A proline in a long loop marks the site on this target, a reverse transcriptase from the 50 kb inversion clade (the sequence may cover just one domain). The starting antibody Fv gathers its VH loops around that proline, while VL meets nearby helices rich in lysine and arginine. All structures and outcomes here are computed by a model, and none has been measured.

Target sequence: MTDLGNLSYFLGMEFTHTSAGLLMHQSKYAKELLKRFNMSSCNPVSNQVETNLKLTCDEDGESVDATKFKQIVGSLRFLCNTRPDLIFGLGLVSRFMCNPKKSHMLAAKRLLRYVQGTTDYGVLFPTKSQKS

Starting Fv: VH: QVQLQQSDAELVKPGASVKISCKASGYTFTNYNMHWAKQKPEQGLEWIGYIIPSYGTTKYNEKFKGKATLTADKSSSTAYMQLNSLTSEDSAVYFCKREDLTHWGQGTTLTVSS VL: DIQMTQSPASLSVSVGETVTITCRASENVDDELAWYQQKQGKSPQLLVYAADMLADGVPSRFSGSGSGTQYSLKINSLQSEDFGSYYCQHHYGGTETFGGGTRLEIK

A model of the two together, with the target as the first chain:
Amino acid sequence: MTDLGNLSYFLGMEFTHTSAGLLMHQSKYAKELLKRFNMSSCNPVSNQVETNLKLTCDEDGESVDATKFKQIVGSLRFLCNTRPDLIFGLGLVSRFMCNPKKSHMLAAKRLLRYVQGTTDYGVLFPTKSQKS
Amino acid sequence: QVQLQQSDAELVKPGASVKISCKASGYTFTNYNMHWAKQKPEQGLEWIGYIIPSYGTTKYNEKFKGKATLTADKSSSTAYMQLNSLTSEDSAVYFCKREDLTHWGQGTTLTVSS
Amino acid sequence: DIQMTQSPASLSVSVGETVTITCRASENVDDELAWYQQKQGKSPQLLVYAADMLADGVPSRFSGSGSGTQYSLKINSLQSEDFGSYYCQHHYGGTETFGGGTRLEIK
């Protein structure tokens, strides 16, 4: 195992030393993900899910491109390796992979808007351990 | 009940500055970005920019860079737009609106007269 | 910036007729397009979002359609309360642009 303190890139992850510790992140992947879905310039949001949002099967709703929807969900799932904050929001939309509707696509796009505002987020490994 | 309450109409002289407020109620202020738009009679609507209240991050239409400054006060759930170096071209109704498109303020009329 | 060309600029029609207002974007806006109604002296009111999704409380005689660069708002069986101004708006690519507006007058 190479010394993680000297690594900047390992197994598709990026490592950045900060004053608070070692940050493991996927900023390059996040930016490429946004570019792939034409969301690099989108209006970011500070929260993943609108207040009181309830996603249903939306049987009467207009169907959307299921391939694009699955690609968005799959790409965000890989980002969860360094973005545990995305797990809940992604879980909500991934229930509709078989027959996604426009309401589901709008929710998935909101997750991308959240990522756009947070491309440098990651998992921090602090320089000091807490005793418990 | 979601409400965006804007400050009262303003009558000001050329060269002055004005600060328009937009007080949010009925929802968590930091959950939505706040946008601003300008409407002149017979010229339609123009987007000015937005602010992300949680972070204070802003983005402006290039036409309004240097003219408008957007701020937010989380403790009072209020967004602000300051307009500087006013001219008669700034006379308009200004709206705040929530980023999900569903709620607009009532509008603030600005009149700049010599 | 993405330009929005809205037509017609004004329209005079009778109650009960069907009206179509169009909006053309200079670039693909990927269904990130809304339609508003605005009464004189009032704020715009959302009619349609995401190109074809009817906002809550909007009568079913309103419908949106289109994709890419071409979008339309249709009003079936026009009612007297439908007079006013109508605007399209994109919010694609981190900016917003409104169409020039359509003034709908009832004969």
């Amino acid at each position: 195992m190479t010394d993680l303190g000297n690594l900047s890139y390992f197994l598709g992850m990026e490592f950045t030393h900060t004053s608070a510790g070692l940050l493991m992140h996927q900023s390059k992947y996040a930016k490429e993900l946004l570019k792939r879905f034409n969301m690099s310039s989108c209006n970011p949001v500070s929260n993943q899910v609108e207040t009181n949002l309830k996603l249903t099967c939306d049987e009467d709703g207009e169907s959307v491109d299921a391939t694009k929807f699955k690609q968005i969900v799959g790409s965000l799932r890989f980002l969860c390796n360094t973005r545990p904050d995305l797990i809940f929001g992604l879980g909500l939309v991934s229930r509709f992979m078989c027959n996604p509707k426009k309401s589901h696509m709008l929710a998935a796009k909101r997750l991308l808007r959240y990522v756009q505002g947070t491309t440098d987020y990651g998992v921090l490994f602090p320089t000091k351990s807490q005793k418990s | 009940q979601v409400q965006l309450q804007q400050s009262d109409a303003e009558l000001v002289k050329p060269g002055a500055s004005v600060k328009i407020s937009c007080k949010a109620s009925g929802y968590t202020f930091t959950n939505y970005n706040m946008h601003w738009a300008k409407q002149k009679p017979e010229q339609g609507l123009e987007w000015i920019g937005y602010i992300i209240p949680s972070y204070g991050t802003t983005k402006y239409n290039e036409k309004f860079k240097g003219k408008a400054t957007l701020t937010a006060d989380k403790s009072s759930s209020t967004a602000y737009m300051q307009l500087n170096s006013l001219t008669s071209e700034d006379s308009a109704v200004y709206f705040c609106k929530r980023e999900d498109l569903t709620h607009w303020g009532q509008g603030t009329t600005l009149t700049v007269s010599s | 910036d993405i330009q929005m060309t809205q037509s017609p600029a004004s329209l005079s029609v009778s109650v009960g007729e069907t009206v179509t207002i169009t909006c053309r974007a200079s670039e693909n806006v990927d269904d990130e397009l809304a339609w508003y109604q605005q009464k004189q002296g009032k704020s715009p009111q959302l009619l349609v979002y995401a190109a074809d999704m009817l906002a809550d409380g909007v009568p079913s005689r309103f419908s949106g359609s289109g994709s890419g660069t071409q979008y339309s708002l249709k009003i079936n069986s026009l009612q007297s309360e439908d007079f006013g101004s109508y605007y399209c708006q994109h919010h694609y690519g981190g900016t917003e642009t409104f169409g020039g507006g359509t003034r709908l007058e009832i004969k």

Numbering runs sequentially along each chain and follows no antibody scheme. Binder residues carry VH or VL, and residues without a prefix belong to the target. Each mutant is built on and compared with the parent sequence, meaning the best design up to that point.

At the start, VH N33, VH Y50 and VH I52 surround the proline, P44, and VH E99 forms salt bridges with R110 and R113. VL D30 pairs with K68 and K109, and VL D31 with K102.

VL E32→M replaces a CDR-L1 glutamate that only grazes K109. The predicted verdict is a large loss, and the parent sequence stays. The model can no longer place the Fv on the target with confidence, so there are no new contacts to read. A negative charge beside this basic helix may matter more than the slight contact suggests.

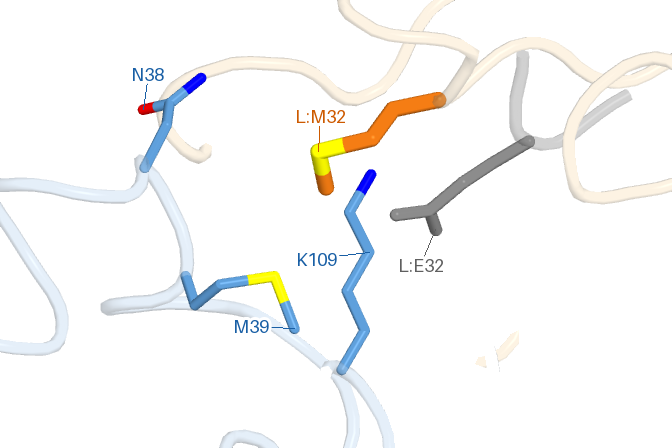
VL E32→M, with the old side chain in gray, the new one in orange, and target residues N38, M39 and K109 in blue. Throughout, dashed lines are the polar contacts of just the one model drawn; the description keeps to bonds found in a majority of the models.

VL D52→N changes a CDR-L2 aspartate that forms a salt bridge with K102 but also lies near the like charge of E62. In a word, the prediction is better, and this mutant becomes the parent sequence. The asparagine hydrogen bonds to both E62 and K102. An amide can donate and accept hydrogen bonds, so it probably relieves the repulsion from the acid while keeping hold of the lysine.

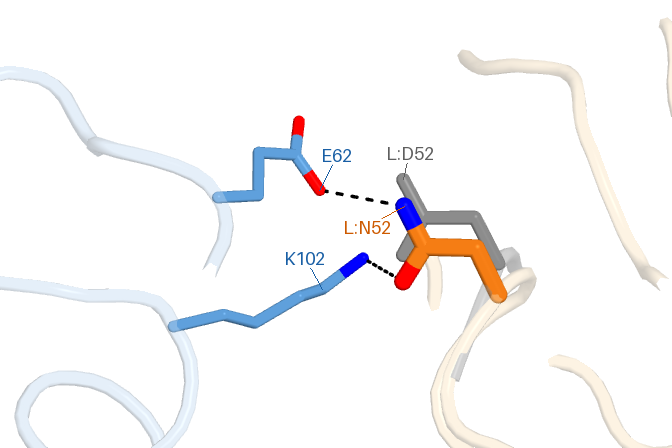
VL D52→N beside target residues E62 and K102.

VL G94→Q adds a side chain to a CDR-L3 glycine whose backbone hydrogen bonds to the backbone of S41. Relative to the parent sequence, this makes the Fv a far poorer predicted binder, and it is dropped. The backbone bond survives, the glutamine rests against S41, and VL G93 gains hydrogen bonds to N43, while VH S54 loses its bond to S46. That distant loss hints at a shifted fit, but the contacts do not explain so large a drop.

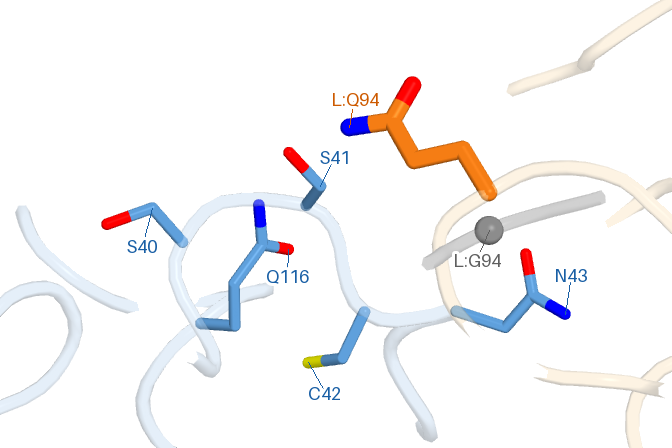
VL G94→Q with target residues S40, S41, C42, N43 and Q116.

VH Y55→H alters a CDR-H2 tyrosine that lies against S46. With this mutation the complex is predicted to form less readily, so the tyrosine stays. The histidine makes no consistent contact with the target, and VH N31 trades its hydrogen bond to T51 for packing against N47. The smaller, more polar ring seems unable to cover the loop as tyrosine does.

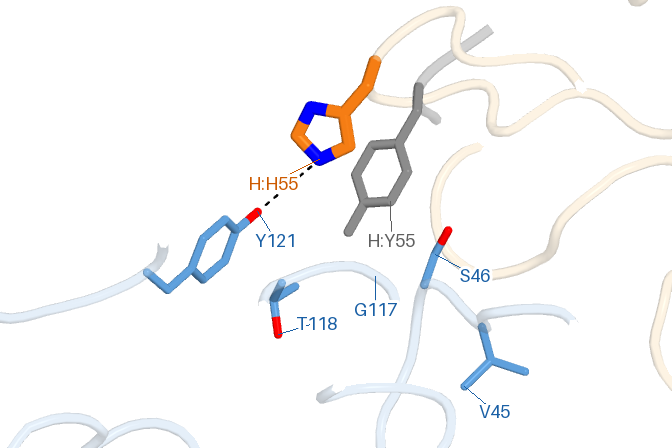
VH Y55→H with target residues V45, S46, G117, T118 and Y121.

VL A50→I enlarges a CDR-L2 alanine that touches L106 and hydrogen bonds to K102 through its backbone. The mutant is predicted to perform worse than the parent sequence and is set aside. Isoleucine keeps both contacts and also presses on K102. More contact need not mean a better fit: a branched side chain may crowd a spot where a methyl group already reaches the leucine.

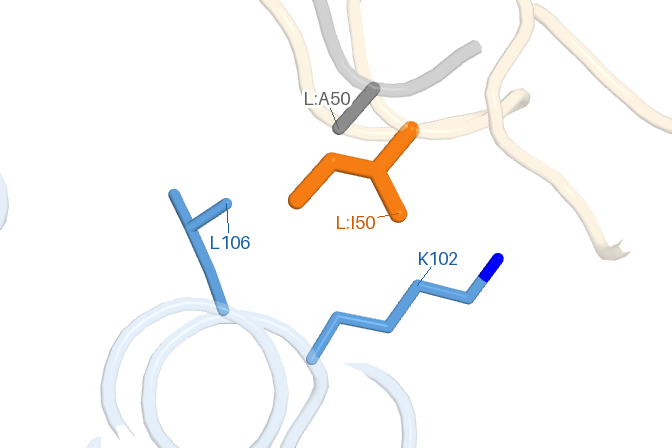
VL A50→I next to target residues K102 and L106.

VL G93→N changes a CDR-L3 glycine that just brushes S41. The computed verdict is neutral, and the parent sequence is kept. The asparagine settles against S41 without adding a hydrogen bond. There appears to be room for a side chain here, though filling it brings no clear benefit.

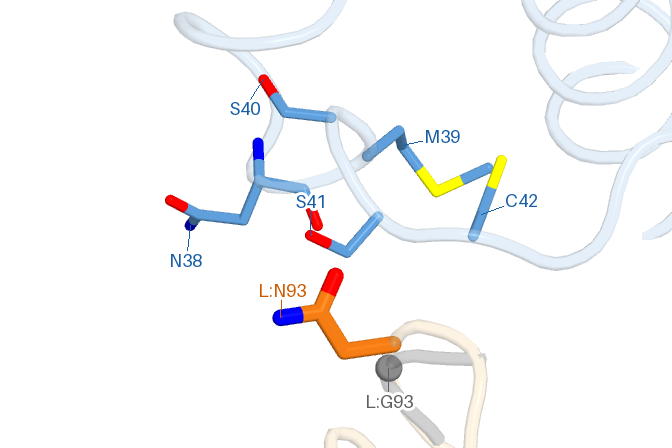
VL G93→N with target residues N38, M39, S40, S41 and C42.

VL A50→V puts a smaller branched residue in place of the alanine that meets L106 and K102. The prediction, in a word, is worse, and alanine remains. Valine makes the same contacts as isoleucine, including the added packing against K102. Both residues branch at the beta carbon, which suggests that bulk close to the backbone is unwelcome here.

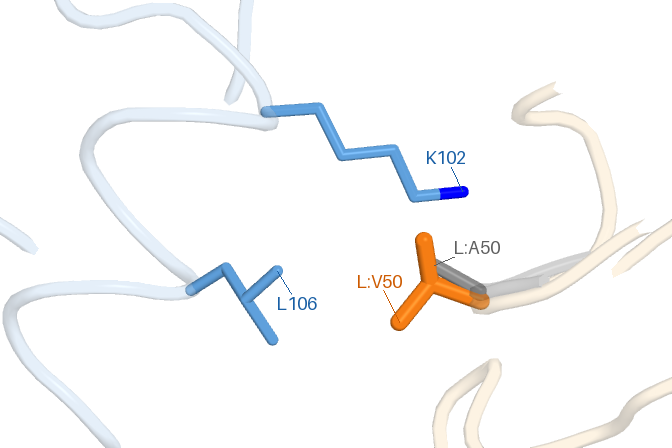
VL A50→V next to target residues K102 and L106.

VH S54→Y and VL Y92→W arrive together. The serine, in CDR-H2, hydrogen bonds to S46, and the tyrosine, in CDR-L3, makes only glancing contact with N38. The pair makes the Fv a better predicted binder than the parent sequence, and both mutations are carried forward. VH Y54 lies against S46 in place of the hydrogen bond, and VL W92 covers N38 and M39. K109 also gains a salt bridge from VL E32 and a backbone hydrogen bond from VL D30. The larger rings plausibly bury more of the loop and help seat CDR-L1, but neither mutation is tested alone, so the credit cannot be divided.

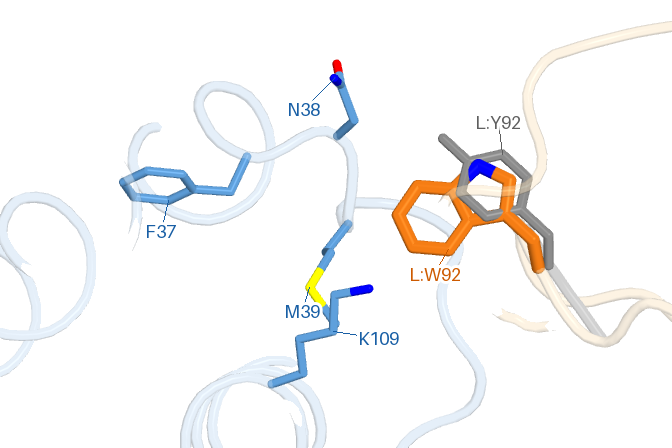
VL Y92→W with target residues F37, N38, M39 and K109.

VL T95→V swaps a hydroxyl for a methyl on a CDR-L3 threonine that scarcely reaches N43. The modelled complex forms less readily, and the mutation is not kept. Valine is just as marginal to N43, so the contacts offer no explanation. The hydroxyl may help shape the antibody's own loop or favor its exposure to water.

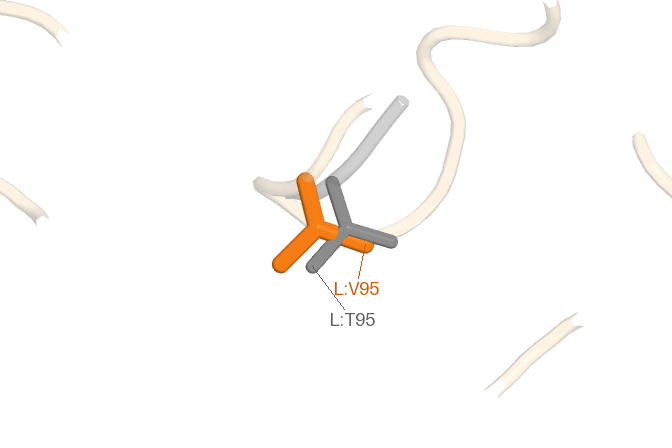
VL T95→V, with no target residue near enough to be drawn.

VH N33→E replaces the CDR-H1 asparagine that hydrogen bonds to the backbone of P44. This mutant is predicted to perform far worse than the parent sequence and is discarded. The model finds no reliable binding position for it. A proline within a chain offers only its carbonyl for hydrogen bonding, and an amide can donate to that oxygen whereas a charged glutamate cannot. The longer side chain probably also puts an unpaired charge into a close-fitting part of the interface.

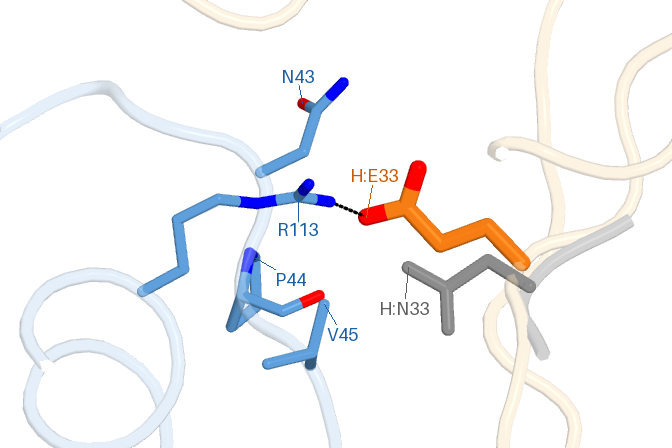
VH N33→E with target residues N43, P44, V45 and R113.

VL G94→L gives a hydrophobic side chain to the glycine that pairs with the S41 backbone. The predicted verdict is neutral, so glycine stays. Leucine keeps the backbone pairing, rests on S41 and hydrogen bonds to N43 through its own backbone. VH Y50 and VL E96 also gain bonds to N43, and VH D100 is no longer close to the like charge of E50, yet these changes bring no net gain. Size alone seems unlikely to explain the earlier glutamine result, although that mutant had a different parent sequence.

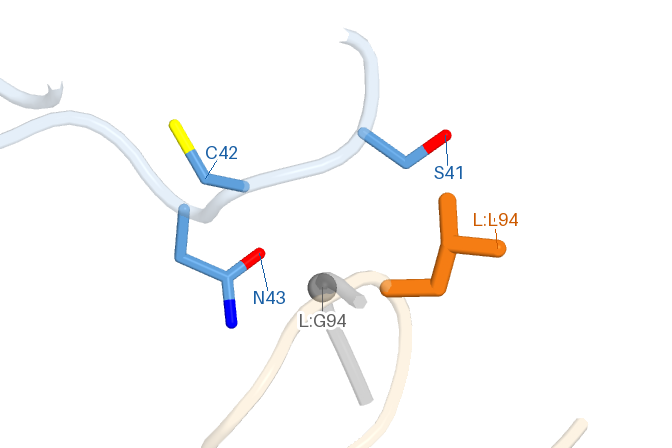
VL G94→L with target residues S41, C42 and N43.

VL G93→D places an acid at the glycine that brushes S41. Summed up in a word, the prediction is better, and this becomes the parent sequence. The aspartate lies against S41 and hydrogen bonds to the backbone of C42. The backbones of VL H91 and VL W92 now bond to R113, which loses its salt bridge with VH E99. VH Y32 gains a bond to the T51 backbone, and the repulsive contact between VH D100 and E50 disappears. A carboxylate is a strong acceptor for a backbone NH and may anchor CDR-L3 in a way asparagine does not, though asparagine was tried on an earlier parent sequence.

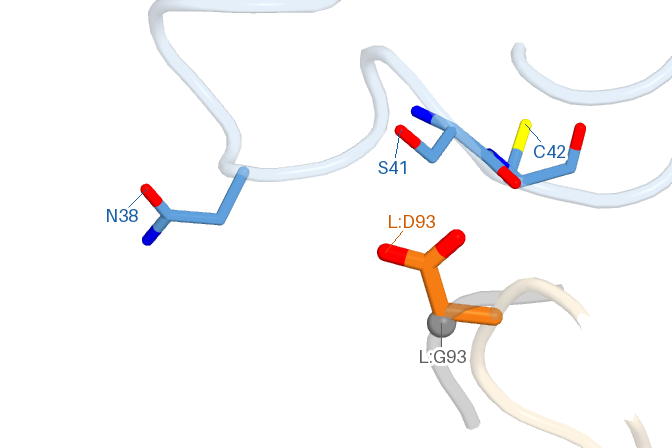
VL G93→D with target residues N38, S41 and C42.

VH L101→R changes a CDR-H3 leucine with no lasting target contact. Relative to the parent sequence, the Fv becomes a poorer predicted binder, and leucine is retained. The arginine makes no steady contact either, but VH Y32 loses its bond to T51, VL W92 its bond to R113, and VL D93 its packing on S41. VH D100 is again close to E50. The effect looks indirect, perhaps through a reshaped CDR-H3 or added positive charge opposite a basic site.

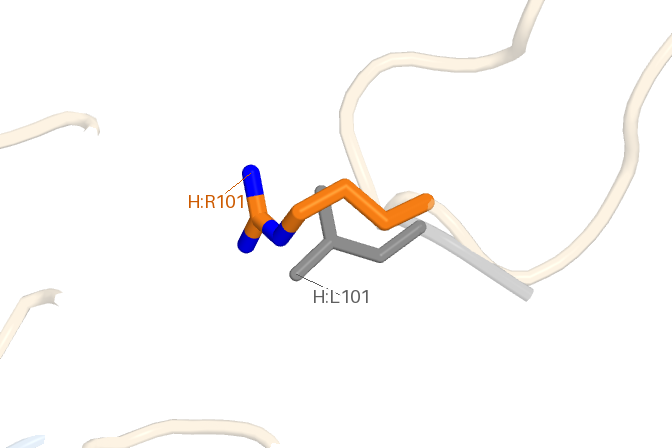
VH L101→R, with no target residue within drawing range.

VH D100→A removes a CDR-H3 acid that now only skims E50. The complex is predicted to form about as readily as before, and the parent sequence stands. Alanine lightly touches E50 and R110. VH N31 gives up its bond to T51 while gaining packing on N47 and a backbone bond to R110, and VH Y32 picks up a bond to T51. With the repulsive contact already gone, there may be little left to gain by removing the charge.

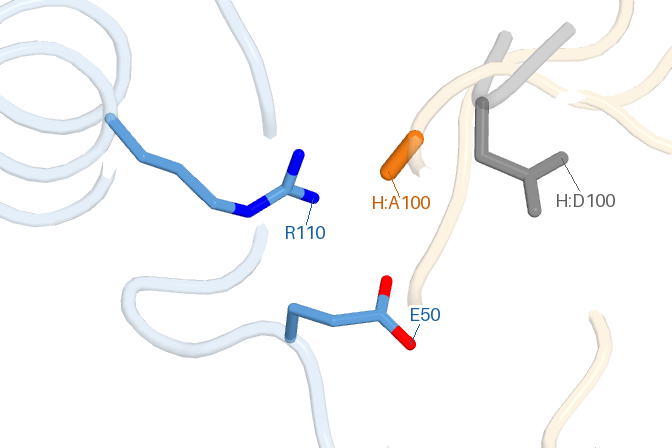
VH D100→A with target residues E50 and R110.

The best design overall carries VH S54→Y, VL D52→N, VL Y92→W and VL G93→D. It is predicted to bind far better than the starting Fv, and its interface is modelled with confidence.

Final Fv: VH: QVQLQQSDAELVKPGASVKISCKASGYTFTNYNMHWAKQKPEQGLEWIGYIIPYYGTTKYNEKFKGKATLTADKSSSTAYMQLNSLTSEDSAVYFCKREDLTHWGQGTTLTVSS VL: DIQMTQSPASLSVSVGETVTITCRASENVDDELAWYQQKQGKSPQLLVYAANMLADGVPSRFSGSGSGTQYSLKINSLQSEDFGSYYCQHHWDGTETFGGGTRLEIK

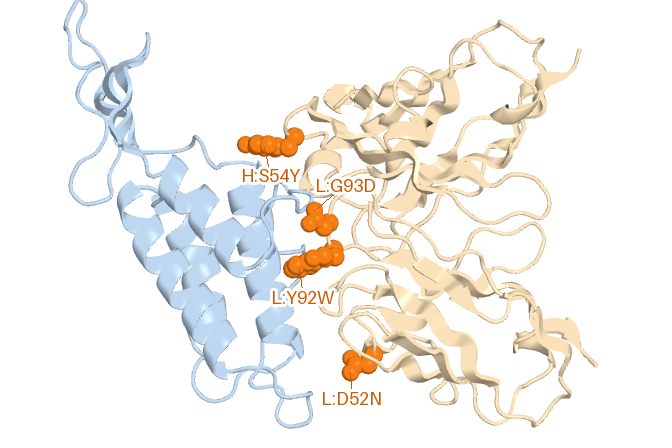
The whole final complex, with the target in pale blue, the binder in pale orange, and side chains that differ from the start as orange spheres.

On the target's helices, the predictions favor acids facing the basic residues: VL D30 at K68 and K109, VL D31 at K102, VL E32 at K109, and VH E99 at R110. Where E62 adjoins K102, they prefer a neutral amide at VL 52. Against L106, they prefer a small alanine at VL 50.

Along the loop from N38 to S46, they favor hydrogen bonds to the target backbone, from asparagine at VH 33 to P44 and from aspartate at VL 93 to C42. Aromatic cover also suits this loop, with tyrosine at VH 55 and, judged only as a pair, tyrosine at VH 54 and tryptophan at VL 92. Glycine suffices at VL 94, and VH 100 tolerates either aspartate or alanine.

The mutations with the largest predicted losses, and so the ones most worth avoiding, are VL E32→M, VH N33→E and VL G94→Q. The predictions also disfavor beta-branched residues at VL 50, histidine at VH 55, valine at VL 95 and arginine at VH 101, even though those last two positions make little or no contact with the target.